Engineer: The target is a PIN domain protein from Terriglobia: MVTYIDTNTVIFLHGGRLDRISTKAQGQIDTSDLAISPMVLLEIQMLYEKGKIKYDANRILSDLNQQIGLSVCQISMTSVVNSALAMSWTRDPGDRLITANAHANNESPLITSDRNIQDHYQNTIW

The starting binder is a nanobody, numbered sequentially along its chain: EVQLVESGGGLVQAGGSLRLSCVASGIILSNKRMAWYRQPPGNERDWVATIQSSSTNYADSVKGRFTVSRDNAKNTLYLQMNSLEPEDTATYYCWDFFRQIWGQGTLVTVSS

Structure prediction before any mutation:
């Protein structure tokens, strides 16, 4: 089973800030294969460019792939966008594409602390 | 209290094999994300392998030579090391990422 994780969770995992990740989310991460939407990589890179985090997206992905097997989802953008078309509860393209990515993958679990996503995607974990 | 205890290290000639064990107490290992690291003399710890649920991942330097596995009945993590080379000389540690727990380590020395 593959579990998807959002941008903030990637950053906390990379920074060793497990105290910022709920016990339920930690349990799911502990037992699942992990993946991210490509949109998560883009969001990480933009945070790096703004000076909000220390390492760029390539470094974070490489470290976490090596340490915990984190992968990037390979399904087509068309499939993800098709799932996103009905997600009118958000106008944030990042949140929408990240949620749609998990949905397009057989409604896979998504780890997120974002309350709007939690309220509208049935299979969130936090 | 969670504890991890490694064993199985020793002196081996290049080309040889060893199997390391990591016995856990205080947690049930099945399905959990566990890792092997190694620390060559005078160097930092390097990642070797990870096992979780249905998958394993390996550092490039050990792919095809090392295999991580677990025995749920014995609550034990294994590292099978084949075709050992002098650069594999290190203290080997098992590691629980989420509980941030290291074992005491077991020394592997590979002579040429």
């Amino acid at each position: 089973m593959v579990t998807y994780i959002d941008t903030n969770t990637v950053i906390f995992l990379h920074g060793g800030r497990l105290d910022r990740i709920s016990t339920k989310a930690q349990g799911q991460i502990d037992t699942s294969d992990l993946a991210i939407s490509p949109m998560v990589l883009l969001e990480i890179q933009m945070l790096y460019e703004k000076g909000k985090i220390k390492y760029d997206a390539n470094r974070i992905l490489s470290d976490l792939n090596q340490q915990i097997g984190l992968s990037v989802c390979q399904i087509s953008m068309t499939s993800v966008v098709n799932s996103a078309l009905a997600m009118s509860w958000t106008r944030d393209p990042g949140d929408r594409l990240i949620t749609a990515n998990a949905h397009a993958n057989n409604e896979s679990p998504l780890i997120t602390s974002d309350r709007n996503i939690q309220d509208h995607y049935q299979n969130t974990i936090w | 209290e969670v504890q991890l205890v490694e064993s199985g290290g020793g002196l081996v000639q290049a080309g040889g094999s060893l199997r390391l064990s990591c016995v856990a107490s205080g947690i049930i290992l099945s399905n959990k994300r566990m890792a092997w690291y190694r620390q060559p003399p005078g160097n930092e710890r390097d990642w070797v392998a990870t096992i979780q649920s249905s998958s394993t991942n390996y550092a490039d330097s050990v792919k095809g030579r090392f295999t991580v596995s677990r025995d749920n009945a014995k609550n034990t993590l294994y590292l099978q090391m084949n075709s050992l080379e002098p650069e594999d000389t290190a203290t080997y540690y098992c590691w629980d990422f989420f509980r941030q727990i290291w074992g005491q380590g077991t020394l592997v020395t590979v002579s040429s």

How does it sit?

Analyst: It has no dependable placement on the target. All structures and binding effects here are computed, not measured.

Engineer: So there are no old contacts to go on. Does T50S+S55T, in CDR2, reduce predicted affinity?

Analyst: Yes, it does. Moving a methyl group between these positions leaves the placement uncertain, so contacts offer no explanation.

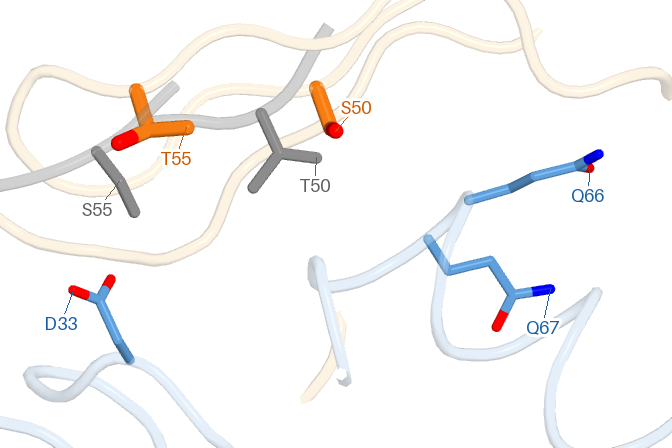
T50S+S55T near target Asp33, Gln66 and Gln67, with old side chains gray, new ones orange and target residues blue. Only one of the repeated predictions is pictured each time, with dashes for its possible hydrogen bonds; only those that persist from model to model count as bonds in the text.

Engineer: Is S53R+S54Q, at two CDR2 serines without known partners, tolerated?

Analyst: No, predicted affinity drops. The longer side chains bring no settled pose.

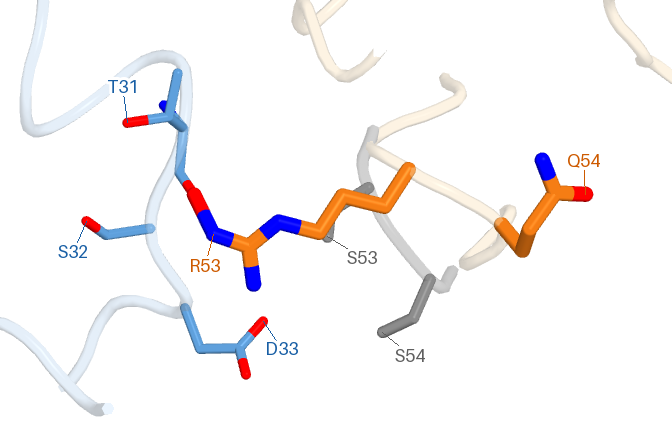
S53R+S54Q near target Thr31, Ser32 and Asp33, with the old binder overlaid on the new pose.

Engineer: Binder Lys32 in CDR1 and Thr50 also lack defined contacts. True or false: K32Y+T50V binds less tightly than the start.

Analyst: True, as modelled. Both replacements are more hydrophobic, but no clear interface emerges.

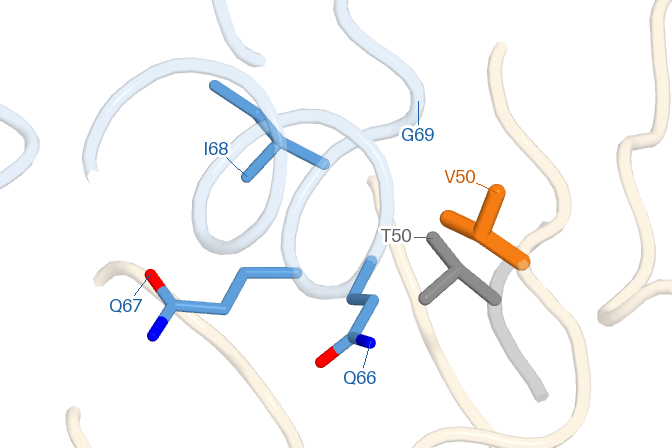
T50V near target Gln66, Gln67, Ile68 and Gly69.

Engineer: True or false: T50S+S54L, again at positions with no known partners, makes a weaker binder.

Analyst: True, it is predicted to be weaker. The pose remains unresolved, and the start is still the best design so far.

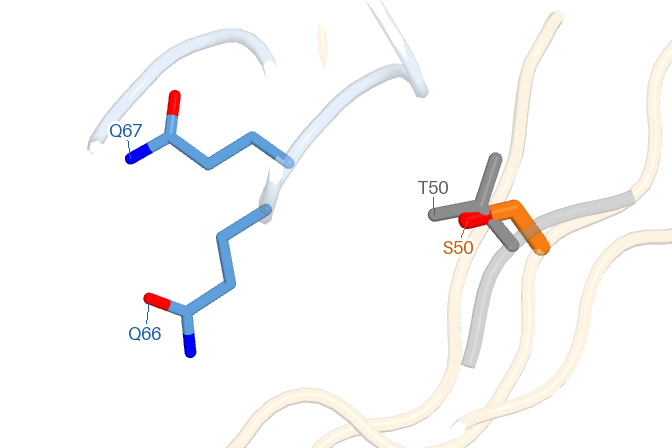
T50S near target Gln66 and Gln67.

Engineer: Binder Arg33, in CDR1, has no established contacts. Would R33K be a gain or a loss?

Analyst: A large predicted gain, and we keep it. The nanobody now has a defined pose, with its Lys33 hydrogen bonding to the backbone of target Ile29 and Ser32 and resting against Leu34 and Ile68. Lysine's compact charged tip probably fits among backbone carbonyls where arginine's broad one cannot.

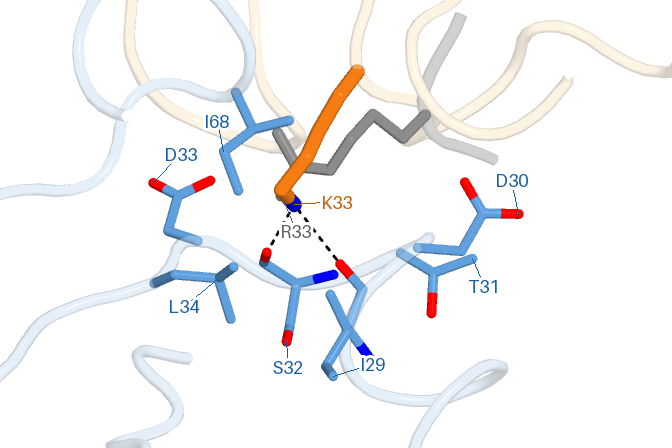
R33K near target Ile29, Ser32, Leu34 and Ile68.

Engineer: In CDR1, Asn31 lies against target Thr31, while Met34 has no consistent contact. Does N31K+M34L reduce affinity?

Analyst: No, it raises predicted affinity, and both carry forward. Binder Lys31 still touches target Thr31, binder Leu34 makes no lasting contact, and the backbone of binder Ser55 gains a hydrogen bond to target Asp33. The loops may settle differently, but neither replacement can be credited alone.

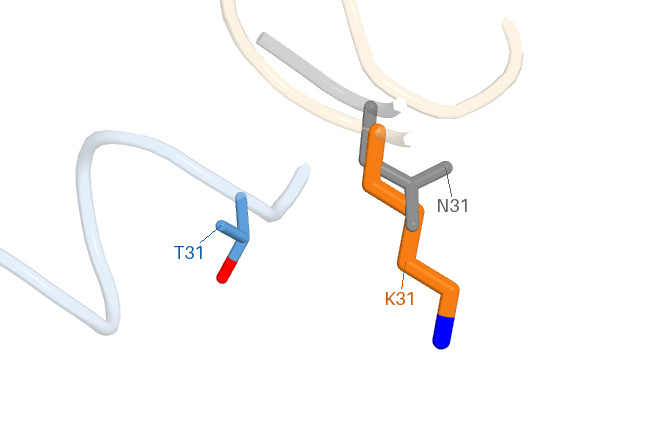
N31K beside target Thr31.

Engineer: Binder Ser53 touches target Ser32, and its backbone hydrogen bonds to target Asp33. Is S53D tolerated?

Analyst: No, predicted affinity falls sharply and the pose becomes uncertain. A carboxylate so close to target Asp33 is probably repelled.

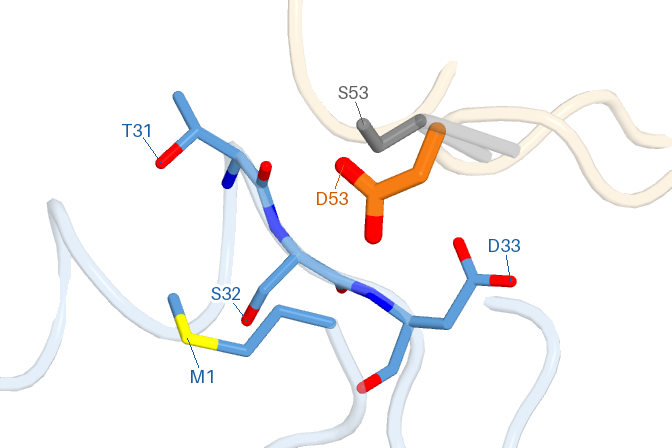
S53D overlaid on the earlier pose, near target Ser32 and Asp33.

Engineer: Take that same serine plus CDR3's Trp95, which has no regular target contact. True or false: S53D+W95Y binds less tightly than the best design so far.

Analyst: True, far less tightly in the prediction, with no reliable pose. S53D does that alone, so we learn only that Tyr95 doesn't rescue it.

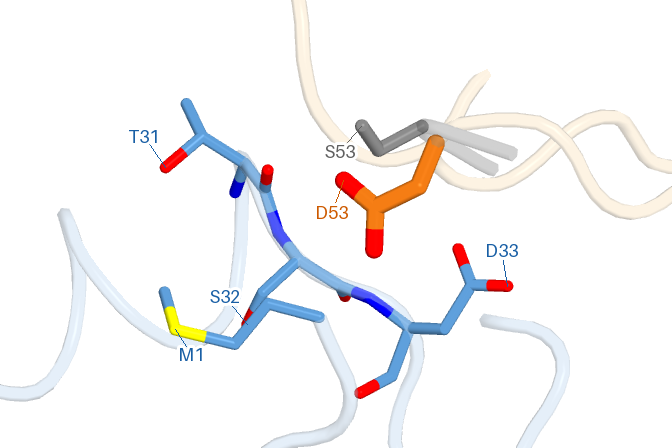
S53D from the double mutant, overlaid on the earlier pose near target Ser32 and Asp33.

Engineer: Binder Lys33 now hydrogen bonds to the backbone of target Ile29, Ser32 and Ile68, and its own backbone bonds to Asp30. Binder Ser54 bonds to target Asp33 through both backbone and side chain. True or false: K33R+S54D weakens binding.

Analyst: True, predicted binding is much weaker and the placement is lost. Restoring arginine may disrupt the lysine's bonds, and the new aspartate may repel target Asp33. This mutant can't separate the two.

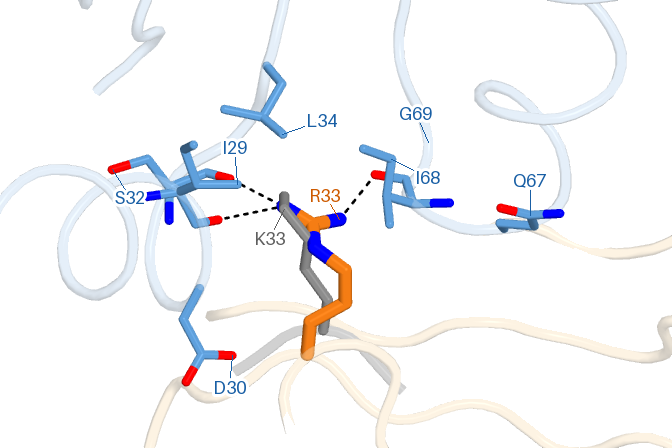
K33R near target Ile29, Asp30, Ser32 and Ile68.

Engineer: Would S54E alone, replacing that serine bonded to target Asp33, be a gain or a loss?

Analyst: A predicted loss, though the pose holds. Binder Glu54 keeps the backbone bond and reaches the backbone of target Met1. However, it gives up the side-chain bond to Asp33 and puts a negative charge beside it, which likely outweighs the new contact.

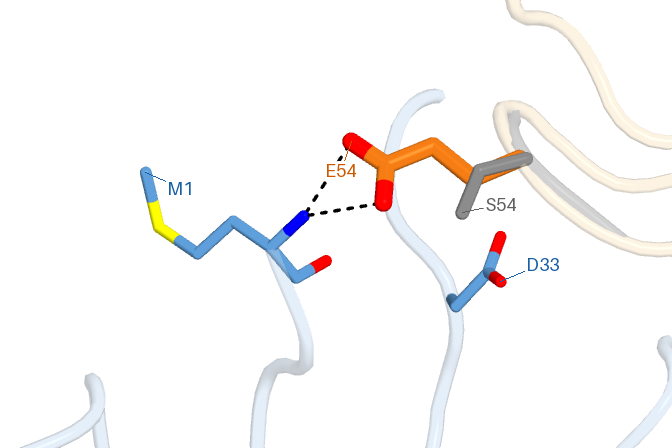
S54E near target Met1 and Asp33.

Engineer: Pair that serine with CDR3's Phe97, which nestles against target Leu13, Gln67 and Ile68. Does S54R+F97L reduce affinity?

Analyst: Yes, predicted affinity drops steeply, with no clear pose left. Arginine might be too bulky despite complementing target Asp33's charge, or leucine may fill the ring's space poorly.

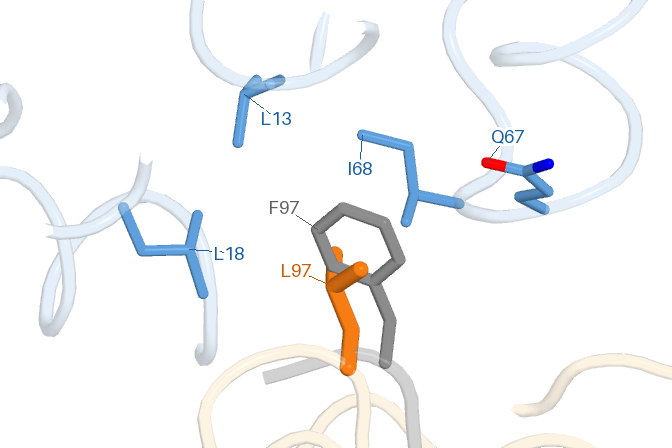
F97L near target Leu13, Leu18, Gln67 and Ile68.

Engineer: Binder Lys32 leans on target Asp30, and CDR2's Asn57 hydrogen bonds to the backbone and side chain of target Asn65. Is K32Y+N57Q tolerated?

Analyst: No, much of the predicted affinity goes, along with the defined pose. Tyrosine removes a positive charge near target Asp30, and glutamine may overshoot Asn65. Either could be responsible.

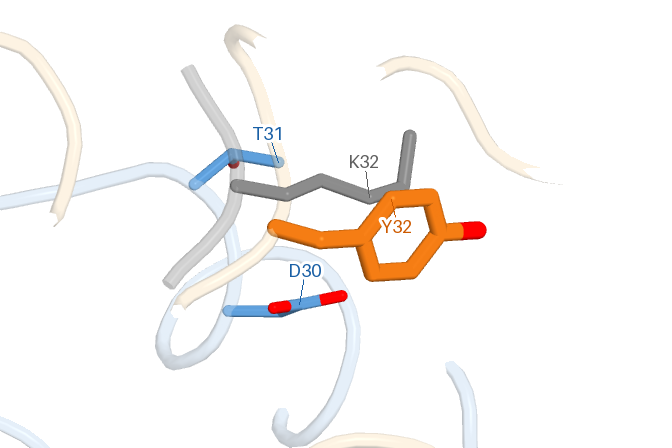
K32Y overlaid on the earlier pose, near target Asp30 and Thr31.

Engineer: CDR1's Ile28 has no persistent contact, and Phe97 sits against target Leu13, Gln67 and Ile68. True or false: I28T+F97Y binds less tightly than the best design so far.

Analyst: False, it is predicted to bind more tightly, so both stay. Binder Tyr97 hydrogen bonds to the backbone of target Leu13 and packs against Leu13, Leu18 and Ile68. Keeping the ring while adding a hydroxyl is a plausible reason, since binder Thr28 makes no regular contact, but neither is tested alone.

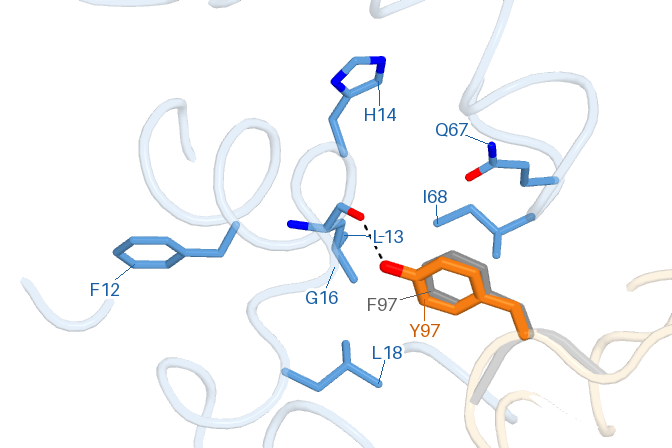
F97Y near target Leu13, Leu18, Gln67 and Ile68.

Engineer: Next door, binder Phe98 contacts target Leu13, Leu18, Gln26, Ile29 and Asp30. True or false: F98Y makes a weaker binder.

Analyst: True, far weaker by prediction, and no longer reliably placed. This largely hydrophobic patch may offer the hydroxyl neither room nor a suitable partner.

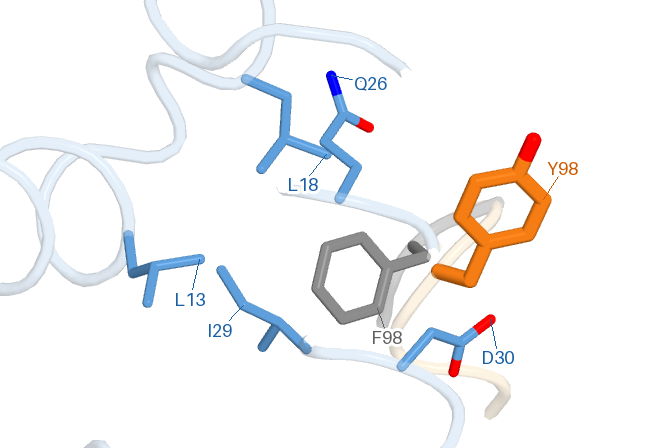
F98Y overlaid on the earlier pose, near target Leu13, Leu18, Gln26, Ile29 and Asp30.

Engineer: Besides Phe98's packing, binder Arg99 forms a salt bridge with target Asp30. Would F98T+R99N be a gain or a loss?

Analyst: A large predicted loss, leaving the pose in doubt. It removes both the ring and the positive charge, and their shares are unknown.

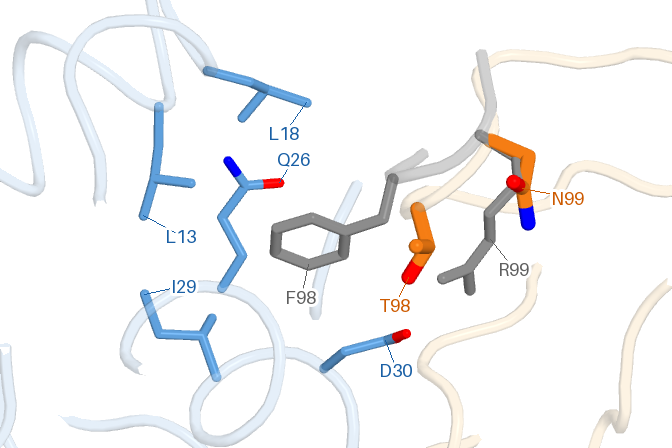
F98T+R99N overlaid on the earlier pose, near target Leu13, Leu18, Ile29 and Asp30.

Engineer: Does F98D, replacing only the ring on that patch, reduce affinity?

Analyst: Yes, greatly, in the prediction, and again no pose is dependable. Aspartate brings a charge among hydrophobic residues and near target Asp30. Together, the replacements here suggest a need for a large, nonpolar side chain.

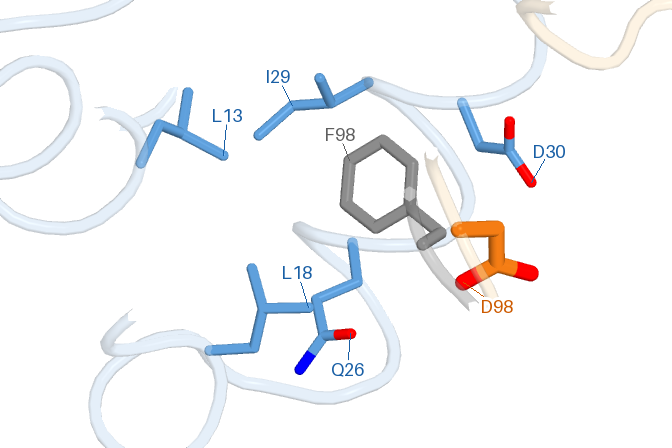
F98D overlaid on the earlier pose, near target Leu13, Leu18, Ile29 and Asp30.

Engineer: In the current design, binder Ser54 bonds to target Asp33 only through its backbone. Is S54T tolerated?

Analyst: Yes, with predicted affinity about unchanged. Threonine keeps that bond and adds a side-chain one to Asp33, without evident benefit. A small hydroxyl residue seems to suit the spot either way, and serine stays.

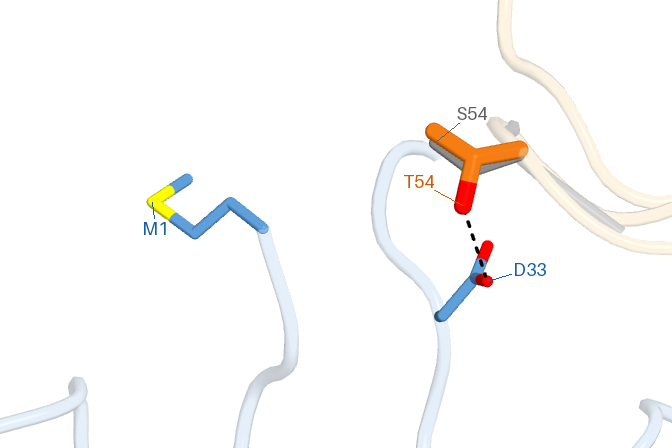
S54T near target Met1 and Asp33.

Engineer: Which design is best overall?

Analyst: The one carrying I28T+N31K+R33K+M34L+F97Y, with a confidently modelled interface and far better predicted binding than the start: EVQLVESGGGLVQAGGSLRLSCVASGITLSKKKLAWYRQPPGNERDWVATIQSSSTNYADSVKGRFTVSRDNAKNTLYLQMNSLEPEDTATYYCWDYFRQIWGQGTLVTVSS

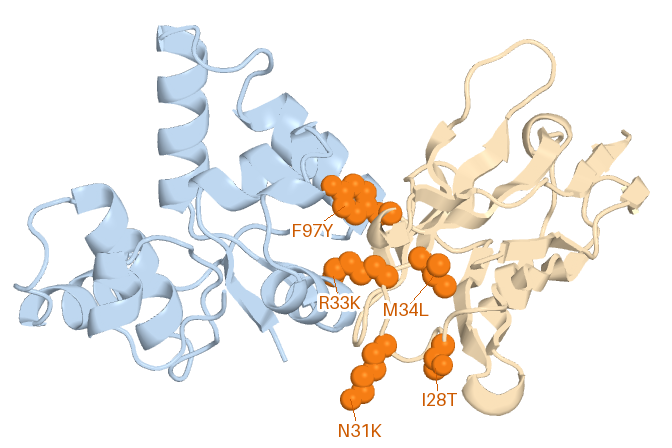
The final complex, with the target pale blue, the binder pale orange and side chains that differ from the start as orange spheres.

Engineer: What does this target want from a binder?

Analyst: The predictions favor lysine at binder position 33, bonding to the backbone of target Ile29, Ser32 and Ile68. They favor two CDR3 rings over target Leu13 and Leu18: tyrosine at 97, where a backbone partner is available, and phenylalanine at 98. Binder Lys32 and Arg99 supply positive charge by target Asp30, though neither is tested alone.

In CDR2, they favor small, neutral polar residues at 53 to 55, facing target Asp33. Binder Gln52 bonds to the backbone of target Leu34 and Gly69, Asn57 to target Asn65, and Thr50 and framework Trp47 to the backbone of target Gln66.

They argue against arginine at binder position 33, acidic residues at 53 or 54, and polar or charged groups at 98, even a single added hydroxyl.